The starting design was an 82-residue minibinder, modelled with an N-terminal loop and two helices against an ESX-1 secretion-associated protein from Mycobacteroides. All structures and binding effects described here, however plausible, are predictions and were not measured.

Target sequence: MRRVDNQGGEAEDQGGYVKVVVDNCGRVQSIWLDPRLSATDPSKLGPHVAAVCAQAFNQRVEQIGKIVAANADLLDQSTVDVVEAIAQRFKQ

Starting binder: SVKFYAPSPDLGPRVAYHTLLAAQAKPRLGEGELALARFILEAIASQYPDSEAATRKQAREVVREHMPERLAELEKLIKEVN

Modelled complex:
Amino acid sequence: MRRVDNQGGEAEDQGGYVKVVVDNCGRVQSIWLDPRLSATDPSKLGPHVAAVCAQAFNQRVEQIGKIVAANADLLDQSTVDVVEAIAQRFKQ
Amino acid sequence: SVKFYAPSPDLGPRVAYHTLLAAQAKPRLGEGELALARFILEAIASQYPDSEAATRKQAREVVREHMPERLAELEKLIKEVN
């Protein structure tokens, strides 16, 4: 059974030009920019990178919610309530 | 090791700067925005040391101009990273 405290997250944009990984501690682990972006205006790319990062955090929260739902019959209600409250705090 | 993979030395700091601005432009910083800001400041300090002071100066100037109420929060975060 996957533990909720081991769940990271990841996201990439539609074209695969920006990839963000967040770890199971809620820290950004890495950001990768495709070499094809070298001519892109940094003032437009920056907000896009931030949006992909938000998606990685949202993906992590979504995966934690799936793990809790899949294991709800094995957890007492107070534990499920705490994990669901944490998940709701990080939704955009 | 390298955690911020940018295609050139000049693009990395400029994207990092604008990413920091975008993360801090929100009316309320959530946990994700603070984590991103911390990552950017740490990456600039370790991977782009020649750009660190310029990046922090530019971030302060933009925050002062567009989000003056958030300037103290930026300064606190910078101290926490160092």

The binder's loop ran along a target strand, where K3 and Y5 made backbone hydrogen bonds to target I31, and Y5 also to target L33. Helix 1 lay across the target surface from S38 to A50, while helix 2 reached target V28, I31, C53 and F57. Each mutant was compared with the baseline, the best design up to that point. Mutations always refer to the binder.

The first mutant was K3→F/F4→Y/E31→D/E42→K. K3 had paired with the target strand and F4 had rested on target I31 and L33, while E31 grazed target R89 and E42 had no steady partner. The combination was computed to be strongly unfavorable, and no reliable pose emerged. Tyrosine may have brought a hydroxyl into a nonpolar contact with nothing to hydrogen-bond to.

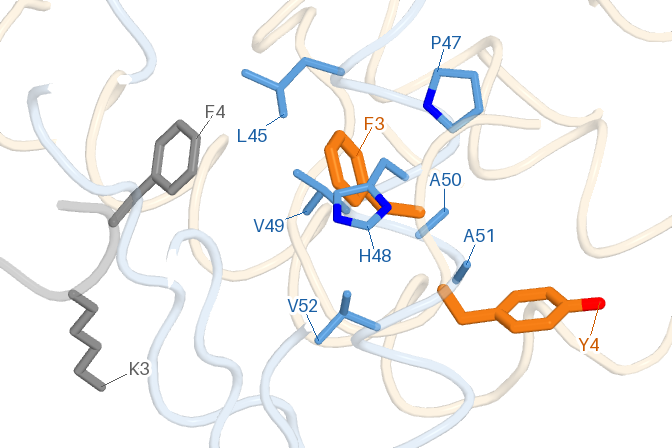
F4→Y and K3→F overlaid on the earlier pose near target L45 and P47 to V52, with old side chains gray, new ones orange and target residues blue. These views use one predicted model apiece and draw its polar contacts as dashes; the description keeps to bonds found in a majority of the models.

In T19→I/S46→K, the threonine had hydrogen-bonded to the backbone of target G46 and sat against that residue, V49 and A50; S46 had no lasting contact. The computed effect was very unfavorable, leaving the binder's position uncertain. Isoleucine lacks the hydroxyl and is larger, which may suit this close approach to a helix poorly.

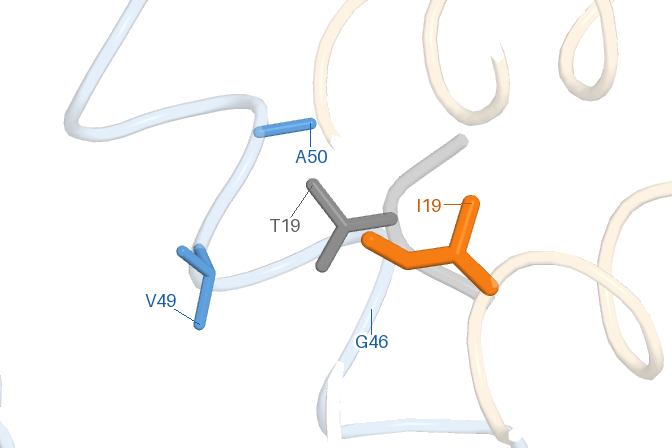
T19→I beside target G46, V49 and A50.

Y5→L/T19→V/A23→K/E31→R changed T19 again, along with Y5, whose ring lay on target W32. A23 and E31 had only brushed target A50 and R89. This too was computed to be highly unfavorable, without a dependable pose. Valine matches threonine in size, so the missing polarity may have mattered, though losing the aromatic contact with target W32 was another candidate.

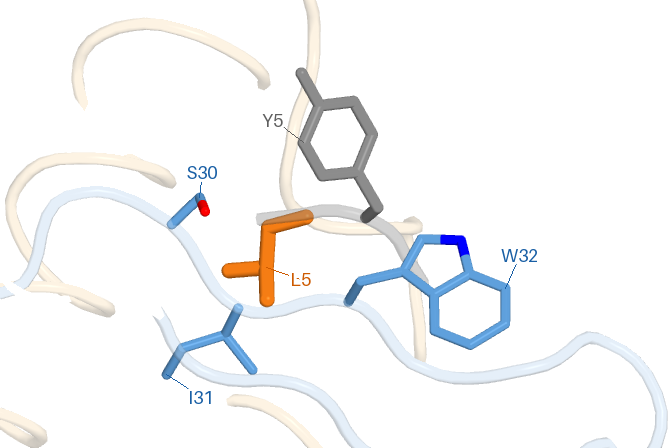
Y5→L overlaid on the earlier pose beside target S30, I31 and W32.

P7→D/A22→R replaced a proline nestled against target L33, P35 and S38 and an alanine facing target P47. Computation made the pair markedly unfavorable and could not place the binder with confidence. Both mutations put charges on compact, largely nonpolar contacts, and removing proline may also have loosened the loop.

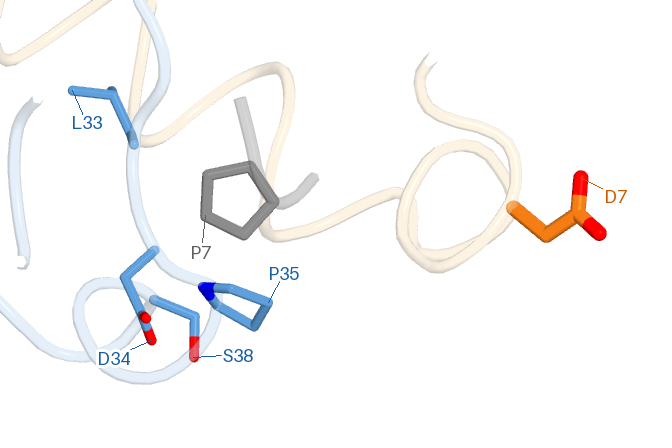
P7→D overlaid on the earlier pose near target L33, D34, P35 and S38.

L11→F/E31→P altered a leucine that touched target S38 and a glutamate at the fringe of the interface near target R89. The mutant was computed to be favorable and became the baseline. F11 kept target S38 and added L37, P42 and L45, while P31 met target F90 and P7 lost target L33. The ring probably filled a hydrophobic patch that leucine had not reached, although the proline's share could not be separated.

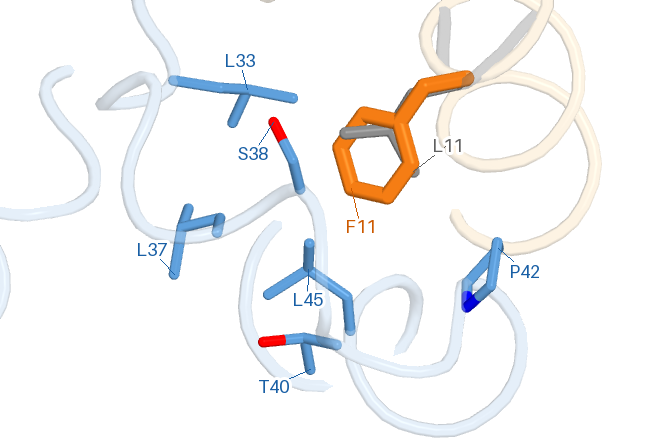
L11→F among target L33, L37, S38, T40, P42 and L45.

On this baseline came P7→N/A35→W/L36→I/R38→Q. P7 had touched target P35 and S38, A35 target F57, and L36 target A50 and C53; R38 stood near the like charge of target R27. The result was computed to be severely unfavorable, with no trustworthy pose. Any relief of charge repulsion was apparently outweighed, perhaps by forcing tryptophan into an alanine's space.

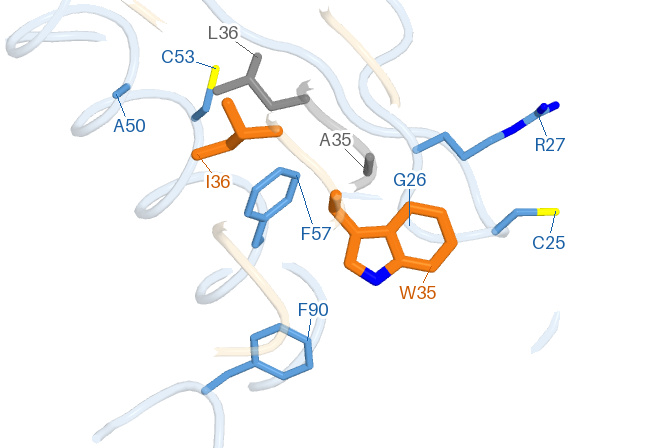
A35→W and L36→I near target R27, A50, C53 and F57.

F4→Y/P7→A/F11→M/A35→W changed the residues lying on target I31 and L33, on P35 and S38, on the patch around L37 and L45, and on F57, respectively. A large unfavorable effect was computed. Y4 retained only target I31 and A7 only S38, M11 touched S38 and T40, and W35 lay on R27 instead of F57. Binder L36 gained target V28, but V15 lost target L33. Hydrophobic packing seemed to have thinned in several places at once.

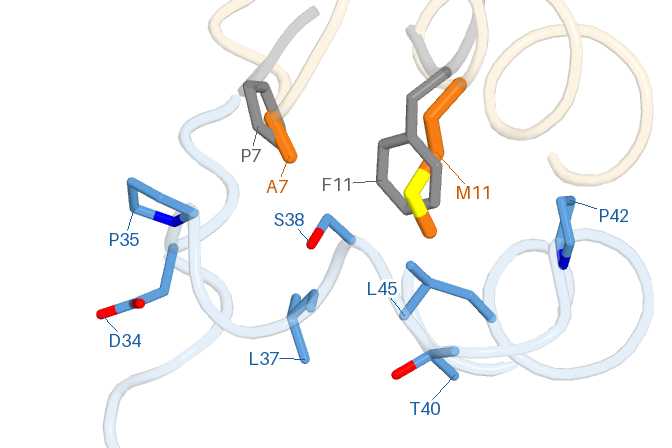
F11→M and P7→A near target P35, L37, S38, T40, P42 and L45.

The next mutant was P7→F/H18→N/P31→V/R38→Y. P7 had sat on target P35 and S38, H18 on P42 and S43, and P31 on F90, with R38 close to target R27. It was computed to be deeply unfavorable, and its placement was unresolved. Phenylalanine could not supply proline's backbone restraint, and asparagine may have covered less surface than the histidine ring.

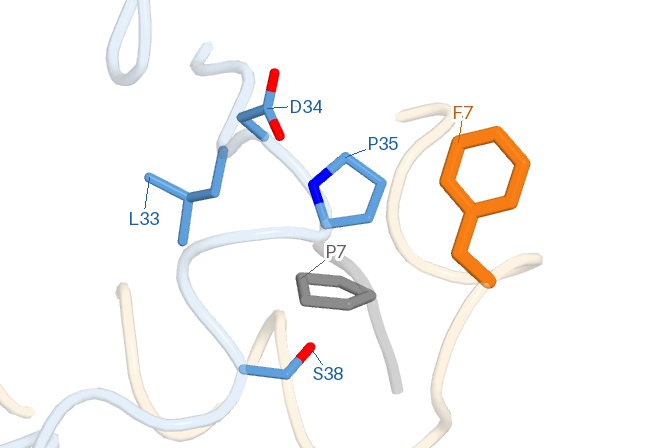
P7→F overlaid on the earlier pose beside target L33, D34, P35 and S38.

F11→W/E33→G enlarged the ring resting on target L37, S38, P42 and L45 and removed a side chain with no steady target contact. The two were computed to be strongly unfavorable, yielding no convincing complex. Tryptophan may have overfilled the patch, or glycine may have destabilized helix 2.

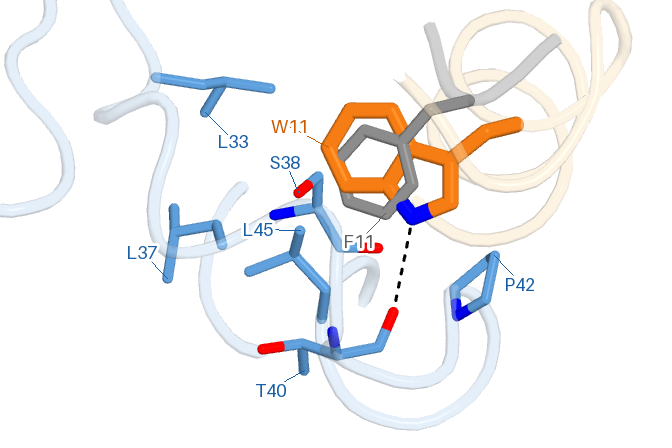
F11→W among target L33, L37, S38, T40, P42 and L45.

In A35→L/F39→I, the alanine had faced target F57 and the phenylalanine had spread over target V28, S30 and I31. The computed outcome was heavily unfavorable, with no settled pose. Both replacements were hydrophobic, so shape was the likelier problem: more bulk at a close contact, and a branched chain in place of a flat ring.

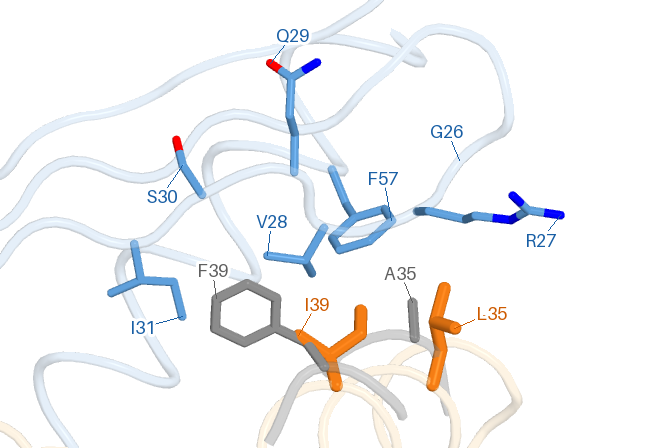
F39→I and A35→L overlaid on the earlier pose near target V28, S30, I31 and F57.

H18→Q/A22→I changed neighbors on helix 1 that had touched target P42 and S43, and target P47, respectively. This pairing was computed to be very unfavorable, and the binder found no reliable position. Isoleucine, like arginine earlier, may have been too large to sit opposite target P47, while glutamine gave up the ring against P42.

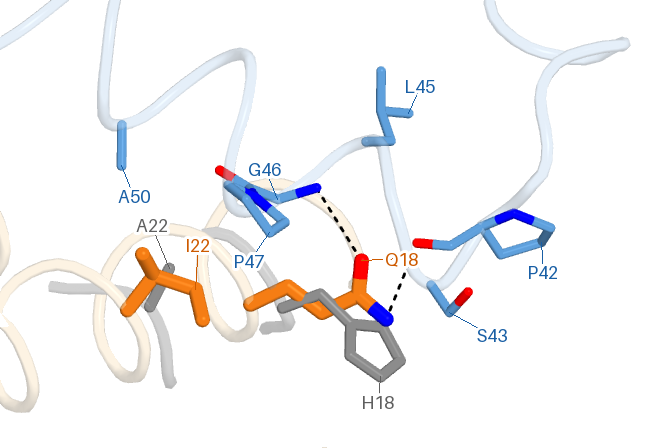
H18→Q and A22→I near target P42, S43, G46 and P47.

K3→L/A6→R/P31→V/F39→Y followed. K3 had touched target S30 and paired with I31, A6 had skimmed L33, P31 had met F90, and F39 had covered V28, S30 and I31. The set was computed to be sharply unfavorable. The pose shifted, leaving L3, R6 and V31 without steady contacts, while Y39 hydrogen-bonded to target R27 and lay on it and V28. Binder T19 engaged target G46 and binder L29 reached target A54, but F4 lost target I31 and L33, and Y5 lost its backbone bond to target I31. The new contacts apparently could not repay the disrupted strand pairing.

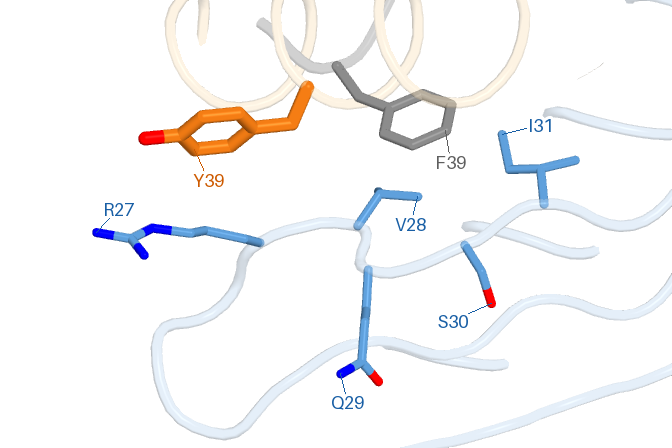
F39→Y beside target R27, V28, Q29, S30 and I31.

G32→A/L34→Y/I40→A/D50→K lay entirely in helix 2, where G32 had just grazed target F57 and the others had no steady target contact. Computed to be favorable, it was carried forward as the baseline. A32 now rested on target F57, binder T19 lay against target G46, and P31 lost target F90. Alanine plausibly added a small hydrophobic contact and steadied the helix. Y34, A40 and K50 stayed off the interface, so contacts did not reveal their contribution.

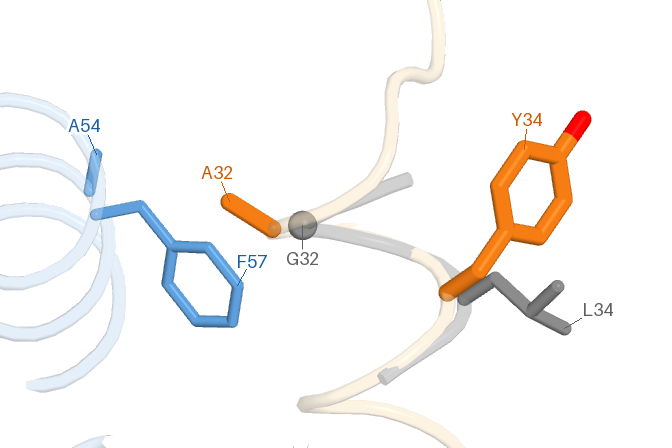
G32→A and L34→Y, shown with target A54 and F57.

H18→Y/K26→E/L36→F/F39→L was built on that design. H18 had lain on target P42 and S43, K26 had brushed A54, L36 had met A50 and C53, and F39 had spanned V28, S30 and I31. The computation was strongly unfavorable and gave no dependable pose. Exchanging the leucine and phenylalanine preserved their combined bulk but probably put it in the wrong places.

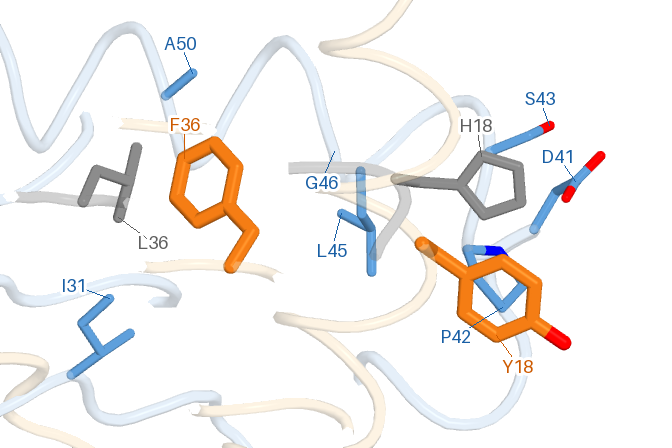
L36→F and H18→Y overlaid on the earlier pose near target I31, P42, S43 and A50.

In P7→V/K26→M/P31→K/L36→A, P7 had contacted target P35 and S38 and L36 target A50 and C53, whereas K26 and P31 only skirted target A54 and F57. These were computed to be highly unfavorable together, with the pose in doubt. Alanine may have left a cavity at position 36, and the loop again lacked its proline.

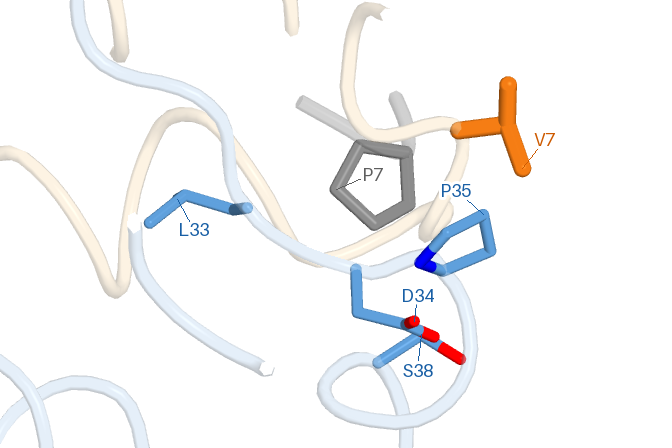
P7→V overlaid on the earlier pose near target L33, D34, P35 and S38.

K3→L/V15→N replaced the lysine on target S30 and I31 and a valine tucked among target L33, P42 and L45. Its computed effect was severely unfavorable, and no firm placement resulted. Leucine can still make backbone hydrogen bonds, so burying a polar amide among hydrophobic residues was the more obvious suspect.

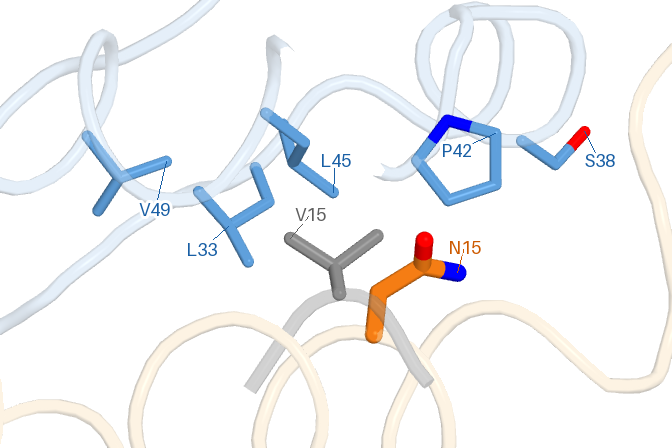
V15→N among target L33, S38, P42, L45 and V49.

A23→P/A35→V changed an alanine barely reaching target A50 and another set against target F57. The mutant was computed to be markedly unfavorable and lacked a credible pose. Proline could have distorted helix 1, and valine, like the other larger residues tried at position 35, may have been crowded.

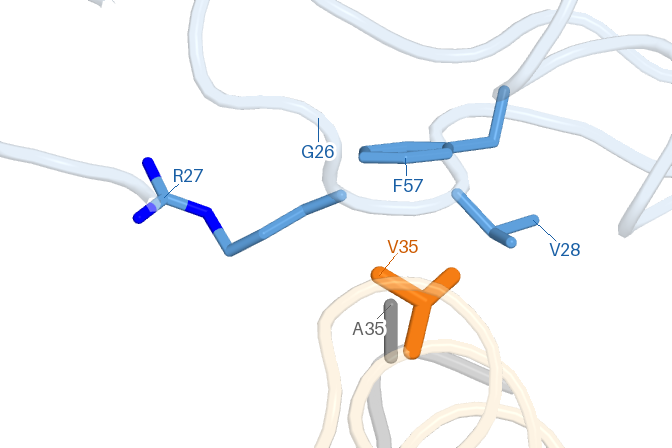
A35→V near target G26, R27, V28 and F57.

The best design overall combined L11→F/E31→P with G32→A/L34→Y/I40→A/D50→K. It was computed to be far more favorable than the start, and its interface was predicted with confidence.

Final binder: SVKFYAPSPDFGPRVAYHTLLAAQAKPRLGPAEYALARFALEAIASQYPKSEAATRKQAREVVREHMPERLAELEKLIKEVN

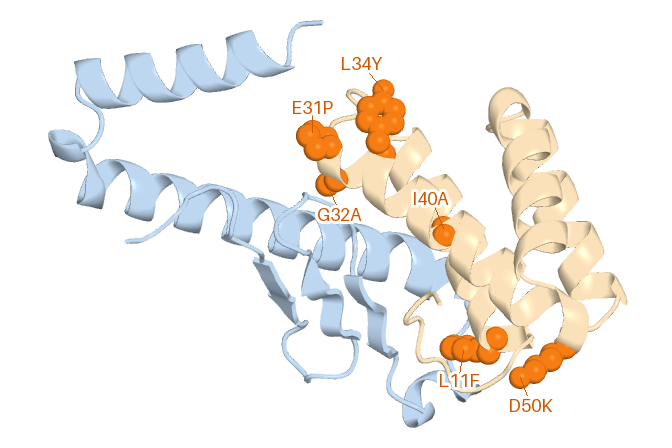
The final complex, with the target pale blue, the binder pale orange and side chains that differ from the start as orange spheres.

The predictions favored a binder that paired its backbone with target I31 and L33 through positions 3 and 5, supported by F4 on those same residues, Y5 on target W32 and P7 on target P35 and S38. On helix 1, they favored phenylalanine at 11 and a compact hydrophobe at 15 for the patch around target P42 and L45, with R14 and H18 alongside, and small T19 and A22 against the target helix from G46 to A50. On helix 2, they favored alanines at 32 and 35 against target F57, leucine at 36 on target A50 and C53, and phenylalanine at 39 across target V28, S30 and I31.

They argued against extra bulk at 19, 22 and 35, polar groups in the hydrophobic contacts, loss of P7, helix-breaking residues within the helices, and anything that pulled the loop off the target strand. Every mutant carried several mutations, so these preferences remained inferences about individual positions.